The target is a substrate binding domain-containing protein from Photobacterium damselae.

Target sequence: MNWSHHPKFLAQYPEVKVEIELENRMVDINSENIDLGIRIGRPVDSGLHARMLLPNQTWLCASPTYLANSEPLNSPHDLENHNCLLLNNDRQKVYWYFNNGKQCLRVSVAGNITSKGGTPLVEAAIAHGGVVLMSNWMMVDLVKEGKLIRCLPNWHSSLHEGSSGEIYAVYSGSKFPRPALRAFIDFLVAEINNIDLSL

Starting nanobody, numbered sequentially along the chain: DVQLVESGGGLVQAGGSLGLSCAASGTIFRILYIGWYRQAPGKQREMVATSTNGDEKDYADSAKGRFTISRDNAKNTVYLQMNSLKPEDTAVYYCNYLVRNEDGSNDRYWGQGTQVTVSS

Folding the sequences together gives this model.
């Protein structure tokens, strides 16, 4: 999620305070005193309310300079020969998932750059650091500008097995969230609807 | 099926100028990236100048202000104009294309190289 939009919200709602925590784990928003979570994939937790923010896809991207100076990347298995920019790595094996309608593949990926947030990984990709798998709305303008190349475009790629790639706002409590929380969710939906994802 | 042919190399005196060209032949669906690289004896190949399909250009620090990359899309040809040449510019110069194929794959192509020699 692009957090650069929250200053506009605070200008409209000056009495509201926003604290942002970036975590690369399954955060239990009920027990960790969190008002709102942003998650990729439909939540299955029956104690939470969810609102879809974006029917989104993840794209595999790398810079042209990186691709010109590395091994070919023309199938998901080729990723085993690439520096993959990883979202969190609690020192566990990381897998990326690919589906082209004929095959479903799970690929073990590795690399020397990890981050809890997606923005540093996208910046590392621009700097020729490797291959990133992240939400397309984070990278679409960079691809249009030629700073990044969408790789394996005939494969549906995902960070999670069986994931559709949608982004959800997840919150707990009553079926009617507090007015400040509702206002913030409505603001996010409006800002996301203005994003042009076409290439 | 794509072949890259560099031309324009040769011997030139320090302070002089030289224009390199790289023509691509064969079927090309979409060019994503074009680069000029060079390799002096005993050294690693290094980037000199690059251009993307979005017209973003980048130059190595050693080339800024002296070299200019350009291209003629109608001819599938890229150029490197090199001015104020120095003996340390002596190298084999290679062009490189990154091409998107119809099936969504990418291929990279290298030319055979053209020798540039700058005498003092």

Every structure and binding effect here is computed rather than measured, so even the plausible ones remain predictions.

## Position 33

The starting nanobody is the current lead. Its Tyr33, in CDR1, rests against Pro64, Thr65 and Ala68 on a target helix. If we introduce Tyr33Leu, does predicted binding go down?

Yes, it drops sharply. The candidate has no reliable placement on the target, so no new contacts can be read. A tyrosine ring offers a broad, flat face to small residues like these, and leucine, though hydrophobic, probably cannot cover the same surface.

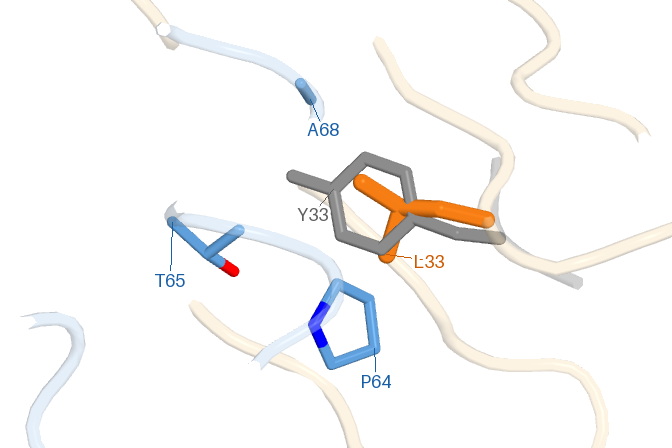
Tyr33Leu beside target Pro64, Thr65 and Ala68, with the old side chain gray, the new one orange and the target's residues blue. Only one of the repeated predictions is pictured each time, with dashes for its possible hydrogen bonds; some don't hold up in repeat predictions, and the text doesn't count them.

## Along CDR3

This candidate combines Asn96Met, Leu98Trp, Ser105Gly and Arg108Tyr. In the current lead, Asn96 grazes the target's Ala68, Leu98 sits against Leu67, and Ser105 leans on Asn74. Arg108 touches Ala68 and hydrogen-bonds to the backbone of Ala68 and Ser70. Does the combination improve predicted binding?

No, it is a large regression, with no dependable model of the complex. Tryptophan may crowd the helix, and tyrosine lacks arginine's flexible, charged tip, but no single change can be blamed.

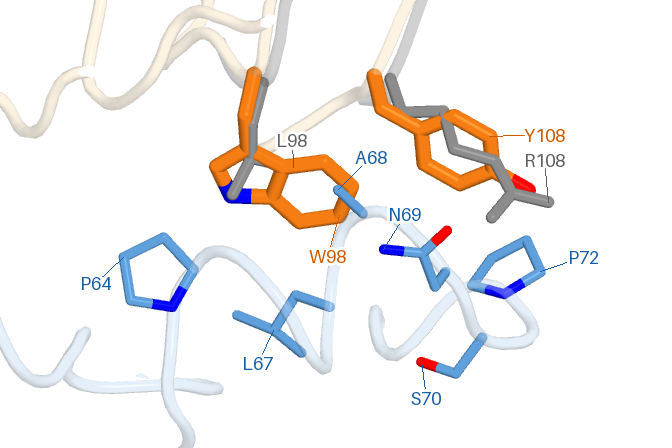
Leu98Trp and Arg108Tyr, laid onto the earlier design's pose, near target Pro64, Leu67, Ala68 and Ser70.

## Positions 32, 56, 98 and 108

Next come Leu32Trp, Glu56Ser, Leu98Ile and Arg108Lys. The binder's Leu32 contacts the target's Ile149, Glu56 in CDR2 lies against Lys147, Leu98 meets Leu67, and Arg108 bonds to the backbone of Ala68 and Ser70. True or false: this candidate is predicted to outperform the current lead.

False, it falls far behind, and its position on the target is uncertain. Two changes look conservative, but the others add bulk beside Ile149 and remove a negative charge near Lys147. Even isoleucine branches differently from leucine, so several causes are possible.

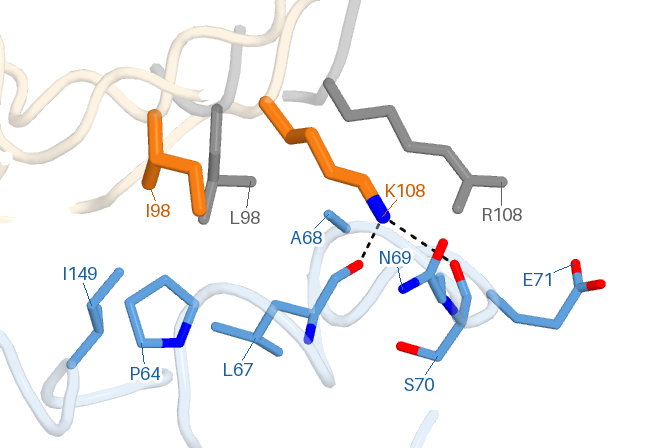
Arg108Lys and Leu98Ile with target residues including Leu67, Ala68, Ser70 and Ile149.

## Across the three loops

The changes are Leu32Gly, Asn53Ile, Asp103Thr and Asn106Glu. Leu32 covers the target's Ile149, and Asn53 only brushes Gly146. Asp103 and Asn106 use their backbones to hydrogen-bond to the target's Asn154 and Asn74, respectively. With all four introduced, does modelled binding go down?

Yes, steeply, and no convincing complex forms. Glycine leaves no side chain to meet Ile149. Backbone bonds can survive a substitution in principle, but new side chains may reshape the loop that presents them. The effects cannot be separated here.

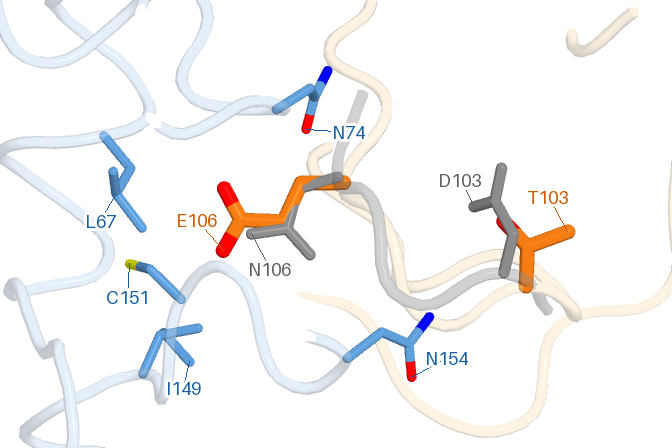
Asn106Glu and Asp103Thr, laid onto the earlier design's pose, near target Asn74, Ile149 and Asn154.

## The edges of the interface

This candidate carries Asn53Glu, Gly54Asn, Asn96Ser and Gly104Asp. The original residues make only glancing contact with the target: Asn53 with Gly146, Gly54 with Glu145, Asn96 with Ala68, and Gly104 with Pro153 and Asn154. Is this an improvement in predicted binding?

No, it is a major setback, and the binder cannot be placed with confidence. Such faint contacts do little to explain the loss. Replacing glycines may restrict the loops' turns, or the new acid at 53 may be repelled by the target's Glu145.

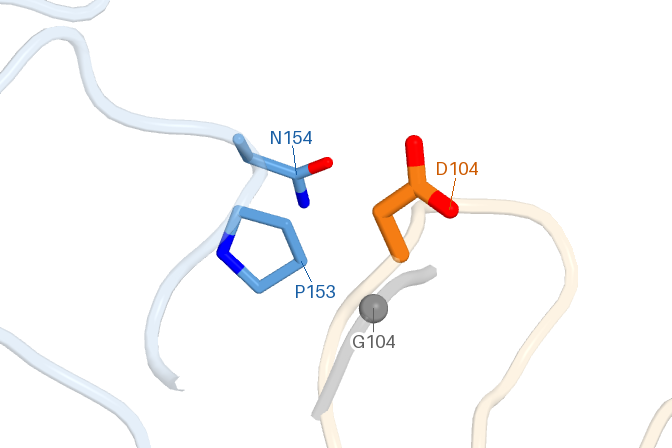
Gly104Asp beside target Pro153 and Asn154.

## Charges in CDR3

Now take Leu98Asp, Asp103Gly, Gly104Ala and Arg108Leu. Leu98 nestles against the target's Leu67, Asp103 bonds through its backbone to Asn154, Gly104 skims Pro153 and Asn154, and Arg108 bonds to the backbone of Ala68 and Ser70. True or false: the candidate would beat the current lead in predicted binding.

False, it would do far worse, with no trustworthy binding arrangement. Aspartate puts a charge against a hydrophobic residue, while a leucine side chain cannot donate arginine's hydrogen bonds. Either could hurt, as could shifting the loop's glycine.

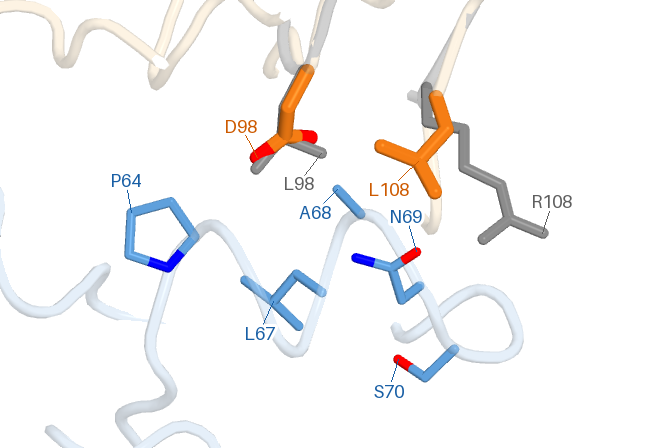
Arg108Leu and Leu98Asp, laid onto the earlier design's pose, near target Leu67, Ala68 and Ser70.

## Position 98

The binder's Leu98 makes a hydrophobic contact with the target's Leu67. If Leu98Phe is the only change, does computed binding go down?

Yes, it drops a long way, and the model finds no settled position for the binder. Hydrophobicity alone is evidently not enough. Candidates with tryptophan, isoleucine or aspartate here also fared badly, though they carried other changes, which suggests that this spot suits leucine's particular shape.

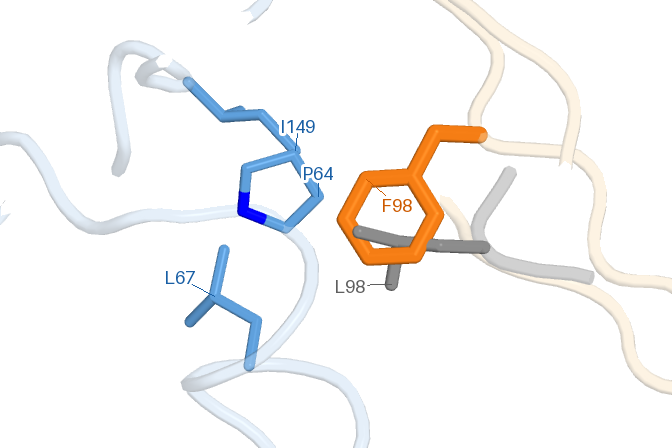
Leu98Phe near target Pro64, Leu67 and Ile149.

## CDR1 with CDR3

Here Leu32Arg and Tyr33Leu join Asn96Pro and Gly104Arg. Leu32 touches the target's Ile149, and Tyr33 covers Pro64, Thr65 and Ala68. Asn96 just reaches Ala68, as Gly104 does Pro153 and Asn154. Does this set improve modelled binding?

No, it is much worse, and no clear complex emerges. Tyr33Leu was very damaging alone and could account for the result, so we learn little about the proline or the arginines.

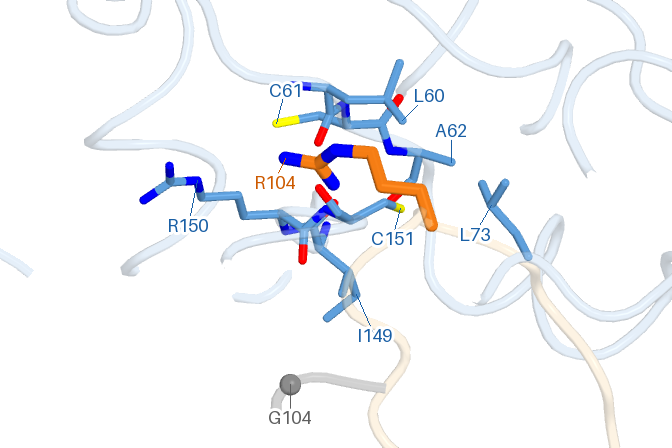
Gly104Arg, laid onto the earlier design's pose, near target Leu73, Ile149, Arg150 and Cys151.

## Position 106

The binder's Asn106, in CDR3, hydrogen-bonds through its backbone to the target's Asn74. True or false: Asn106Leu is predicted to outperform the current lead.

True, it comes out ahead. Leu106 keeps the bond to Asn74 and adds contact with the target's Ile149. Because that bond comes from the backbone, the side chain is available for another job, and a nonpolar one probably suits the neighboring surface better. This candidate becomes the current lead.

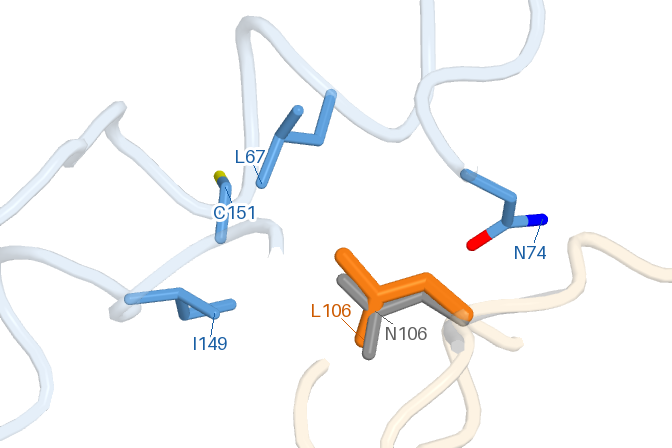
Asn106Leu among target Leu67, Asn74, Ile149 and Cys151.

## Position 108

In the current lead, Arg108 lies against the target's Ala68 and Glu71 and hydrogen-bonds to the backbone of Ser70. If we introduce Arg108Lys, does predicted binding go down?

No, it holds about steady. Lys108 still touches Ala68 and bonds to the backbone of Leu67, Ala68 and Ser70, but leaves Glu71. Elsewhere, the binder's Thr52 gains a bond to the backbone of Glu145. Exposed carbonyls at a helix's end welcome a positive donor, and either side chain appears to serve. The added bonds bring no clear gain, so the change is not kept.

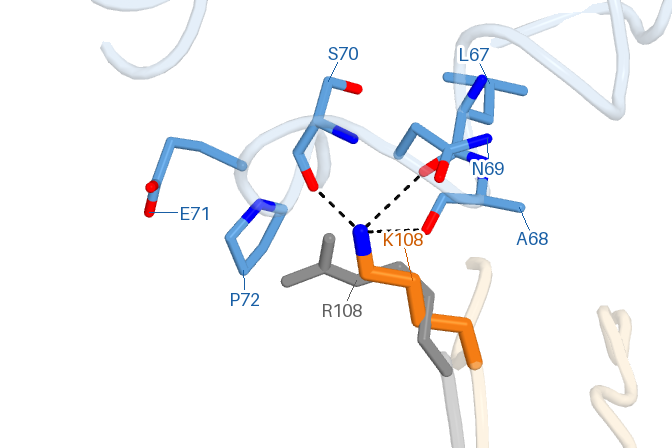
Arg108Lys beside target Leu67, Ala68, Ser70 and Glu71.

## Position 33 with positions 105 to 107

This candidate has Tyr33Asn, Ser105Tyr, Leu106Asn and Asp107Ser. Tyr33 rests on the target's Pro64, Thr65 and Ala68. Ser105 leans on Asn74, Asp107 grazes it, and Leu106 bonds to it while touching Ile149. Is predicted binding improved?

No, it regresses badly, leaving no credible placement. The candidate undoes the helpful leucine at 106 and removes the ring at 33. Both are likely costs, and they mask whatever the other changes do.

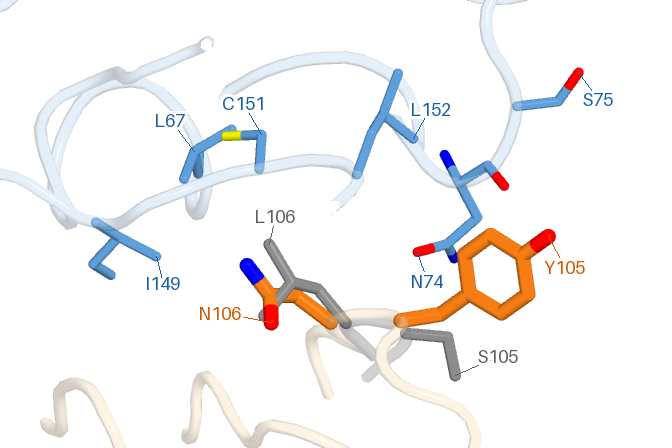
Leu106Asn and Ser105Tyr, laid onto the earlier design's pose, near target Leu67, Asn74 and Ile149.

## Position 99

The binder's Val99, in CDR3, has no consistent contact with the target. True or false: Val99Ile would outdo the current lead in computed binding.

False, the two roughly tie. Ile99 makes no lasting contact either, and a similar branched side chain away from the target probably alters little. Valine stays.

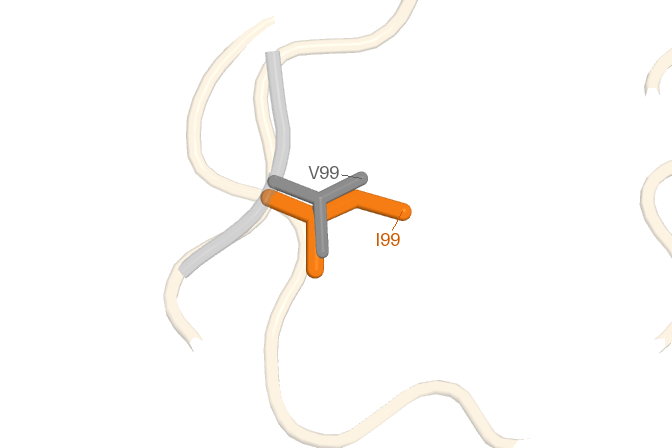
Val99Ile, with no target residue close enough to be drawn.

## Position 107

The binder's Asp107 only brushes the target's Asn74. With Asp107Leu, does predicted binding go down?

Yes, it drops, though less severely than in the earlier losses. Leu107 has no stable contact with the target. Losing so light a touch hardly explains the result; perhaps aspartate helps shape CDR3, or leucine is left exposed to water. The current lead keeps Asp107.

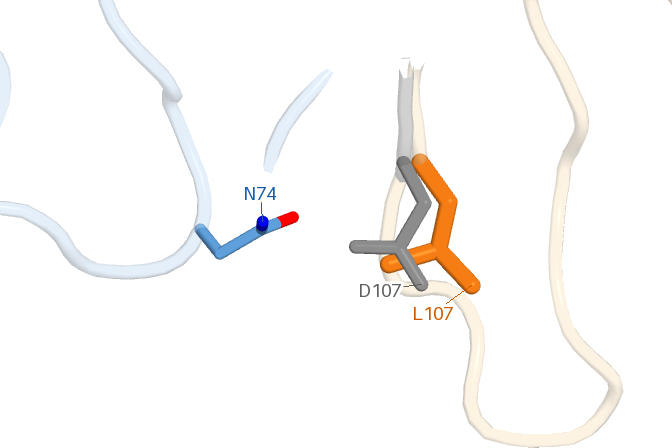
Asp107Leu near target Asn74.

## CDR2 with position 108

Consider Asn53Ile, Gly54Ser, Lys57Ile and Arg108Lys. In the current lead, Asn53 and Lys57 make no regular contact, while Gly54 skims the target's Glu145 and Gly146. Arg108 touches Ala68 and Glu71 and bonds to the backbone of Ser70. Does this candidate improve predicted binding?

Yes, it is an improvement. Ile53 settles against the target's Gly146, and Ser54 against Gly146 and Lys147, while Ile57 stays clear. Lys108 touches Ala68 and bonds to the backbone of Ala68 and Ser70. Other binder residues adjust: Glu56 trades Lys147 for a hydrogen bond to His128, Leu98 gains Ala68, and Leu106 exchanges Ile149 for Leu67.

Since Arg108Lys alone was neutral, a closer CDR2 fit is the likely explanation, though no one change can be credited. Asn53Ile and Arg108Lys each appeared earlier in poorly faring candidates, showing how companions can obscure a change. All four carry forward into the new current lead.

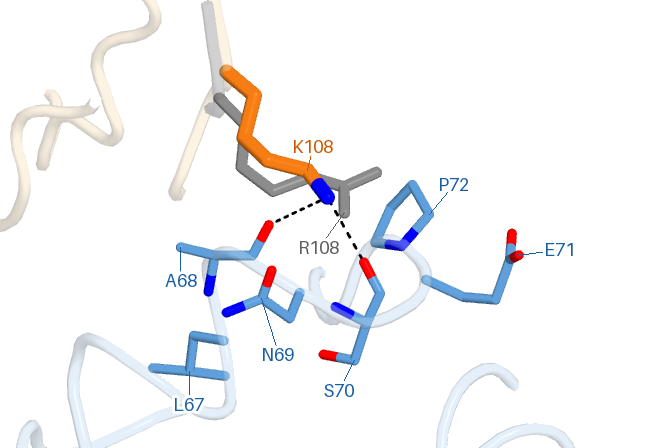
Arg108Lys with target Leu67, Ala68, Asn69 and Ser70.

## Position 105

The binder's Ser105 now makes only slight contact with the target's Asn74. True or false: Ser105Thr is expected to bind better than the current lead.

False, they are about level. Thr105 sits more fully against Asn74, but an extra methyl group beside a polar loop residue probably adds little. Serine remains.

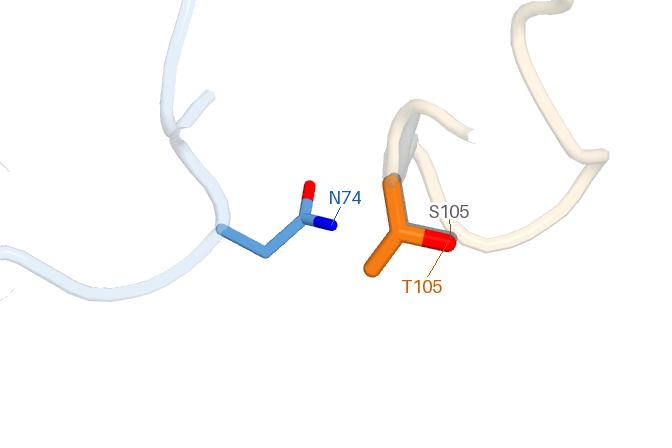
Ser105Thr beside target Asn74.

## An acid at position 33

Tyr33 in the current lead still lies across the target's Pro64, Thr65 and Ala68. If we introduce Tyr33Asp, does modelled binding go down?

Yes, it falls heavily, and no reliable complex is found. Aspartate is short and charged, a poor match for this largely nonpolar patch. Together with the leucine result, this suggests that the broad ring matters. The change is dropped.

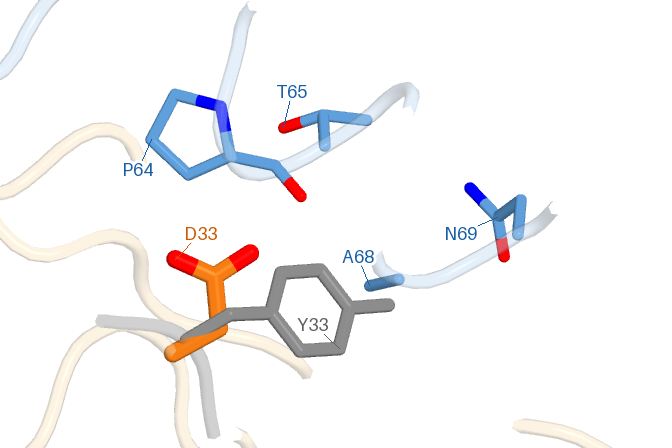
Tyr33Asp near target Pro64, Thr65, Ala68 and Asn69.

## What the predictions favor

The best design carries Asn53Ile, Gly54Ser, Lys57Ile, Asn106Leu and Arg108Lys. It is predicted to bind far better than the starting nanobody, with a confidently modelled interface.

Final sequence: DVQLVESGGGLVQAGGSLGLSCAASGTIFRILYIGWYRQAPGKQREMVATSTISDEIDYADSAKGRFTISRDNAKNTVYLQMNSLKPEDTAVYYCNYLVRNEDGSLDKYWGQGTQVTVSS

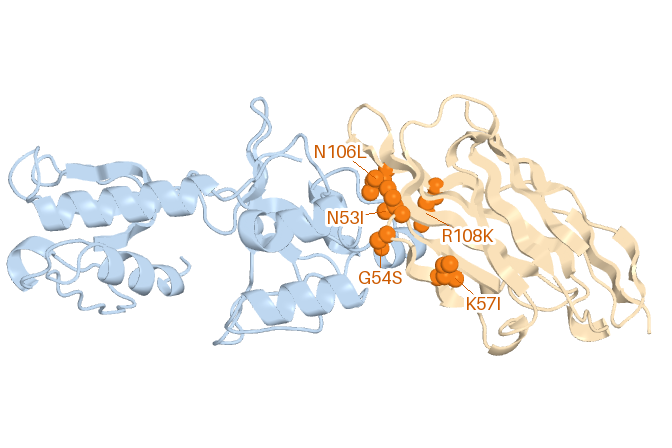
The whole final complex, with the target pale blue, the binder pale orange and the side chains that differ from the start shown as orange spheres.

The predictions favor well-fitted cover for the target helix from Pro64 to Ala68: tyrosine at binder position 33, leucine at 98 and leucine at 106, with Thr52 also touching Pro64. At 108, lysine or arginine can donate hydrogen bonds to the backbone at the helix's end.

On the target's loops, the binder's Leu32 covers Ile149, Ile53 and Ser54 fit around Gly146 and Lys147, and Glu56 bonds to His128. CDR3 adds bonds from Arg100 to the backbone of target Arg150, and from the backbones of Asp103 and Leu106 to target Asn154 and Asn74. Apart from 106, none of these positions was tested alone, so their preferences are less certain.

The predictions argue against smaller side chains at 33, phenylalanine at 98, leucine at 107, and changing several established contacts at once. Conservative changes at 99 and 105 are tolerated but bring no predicted gain.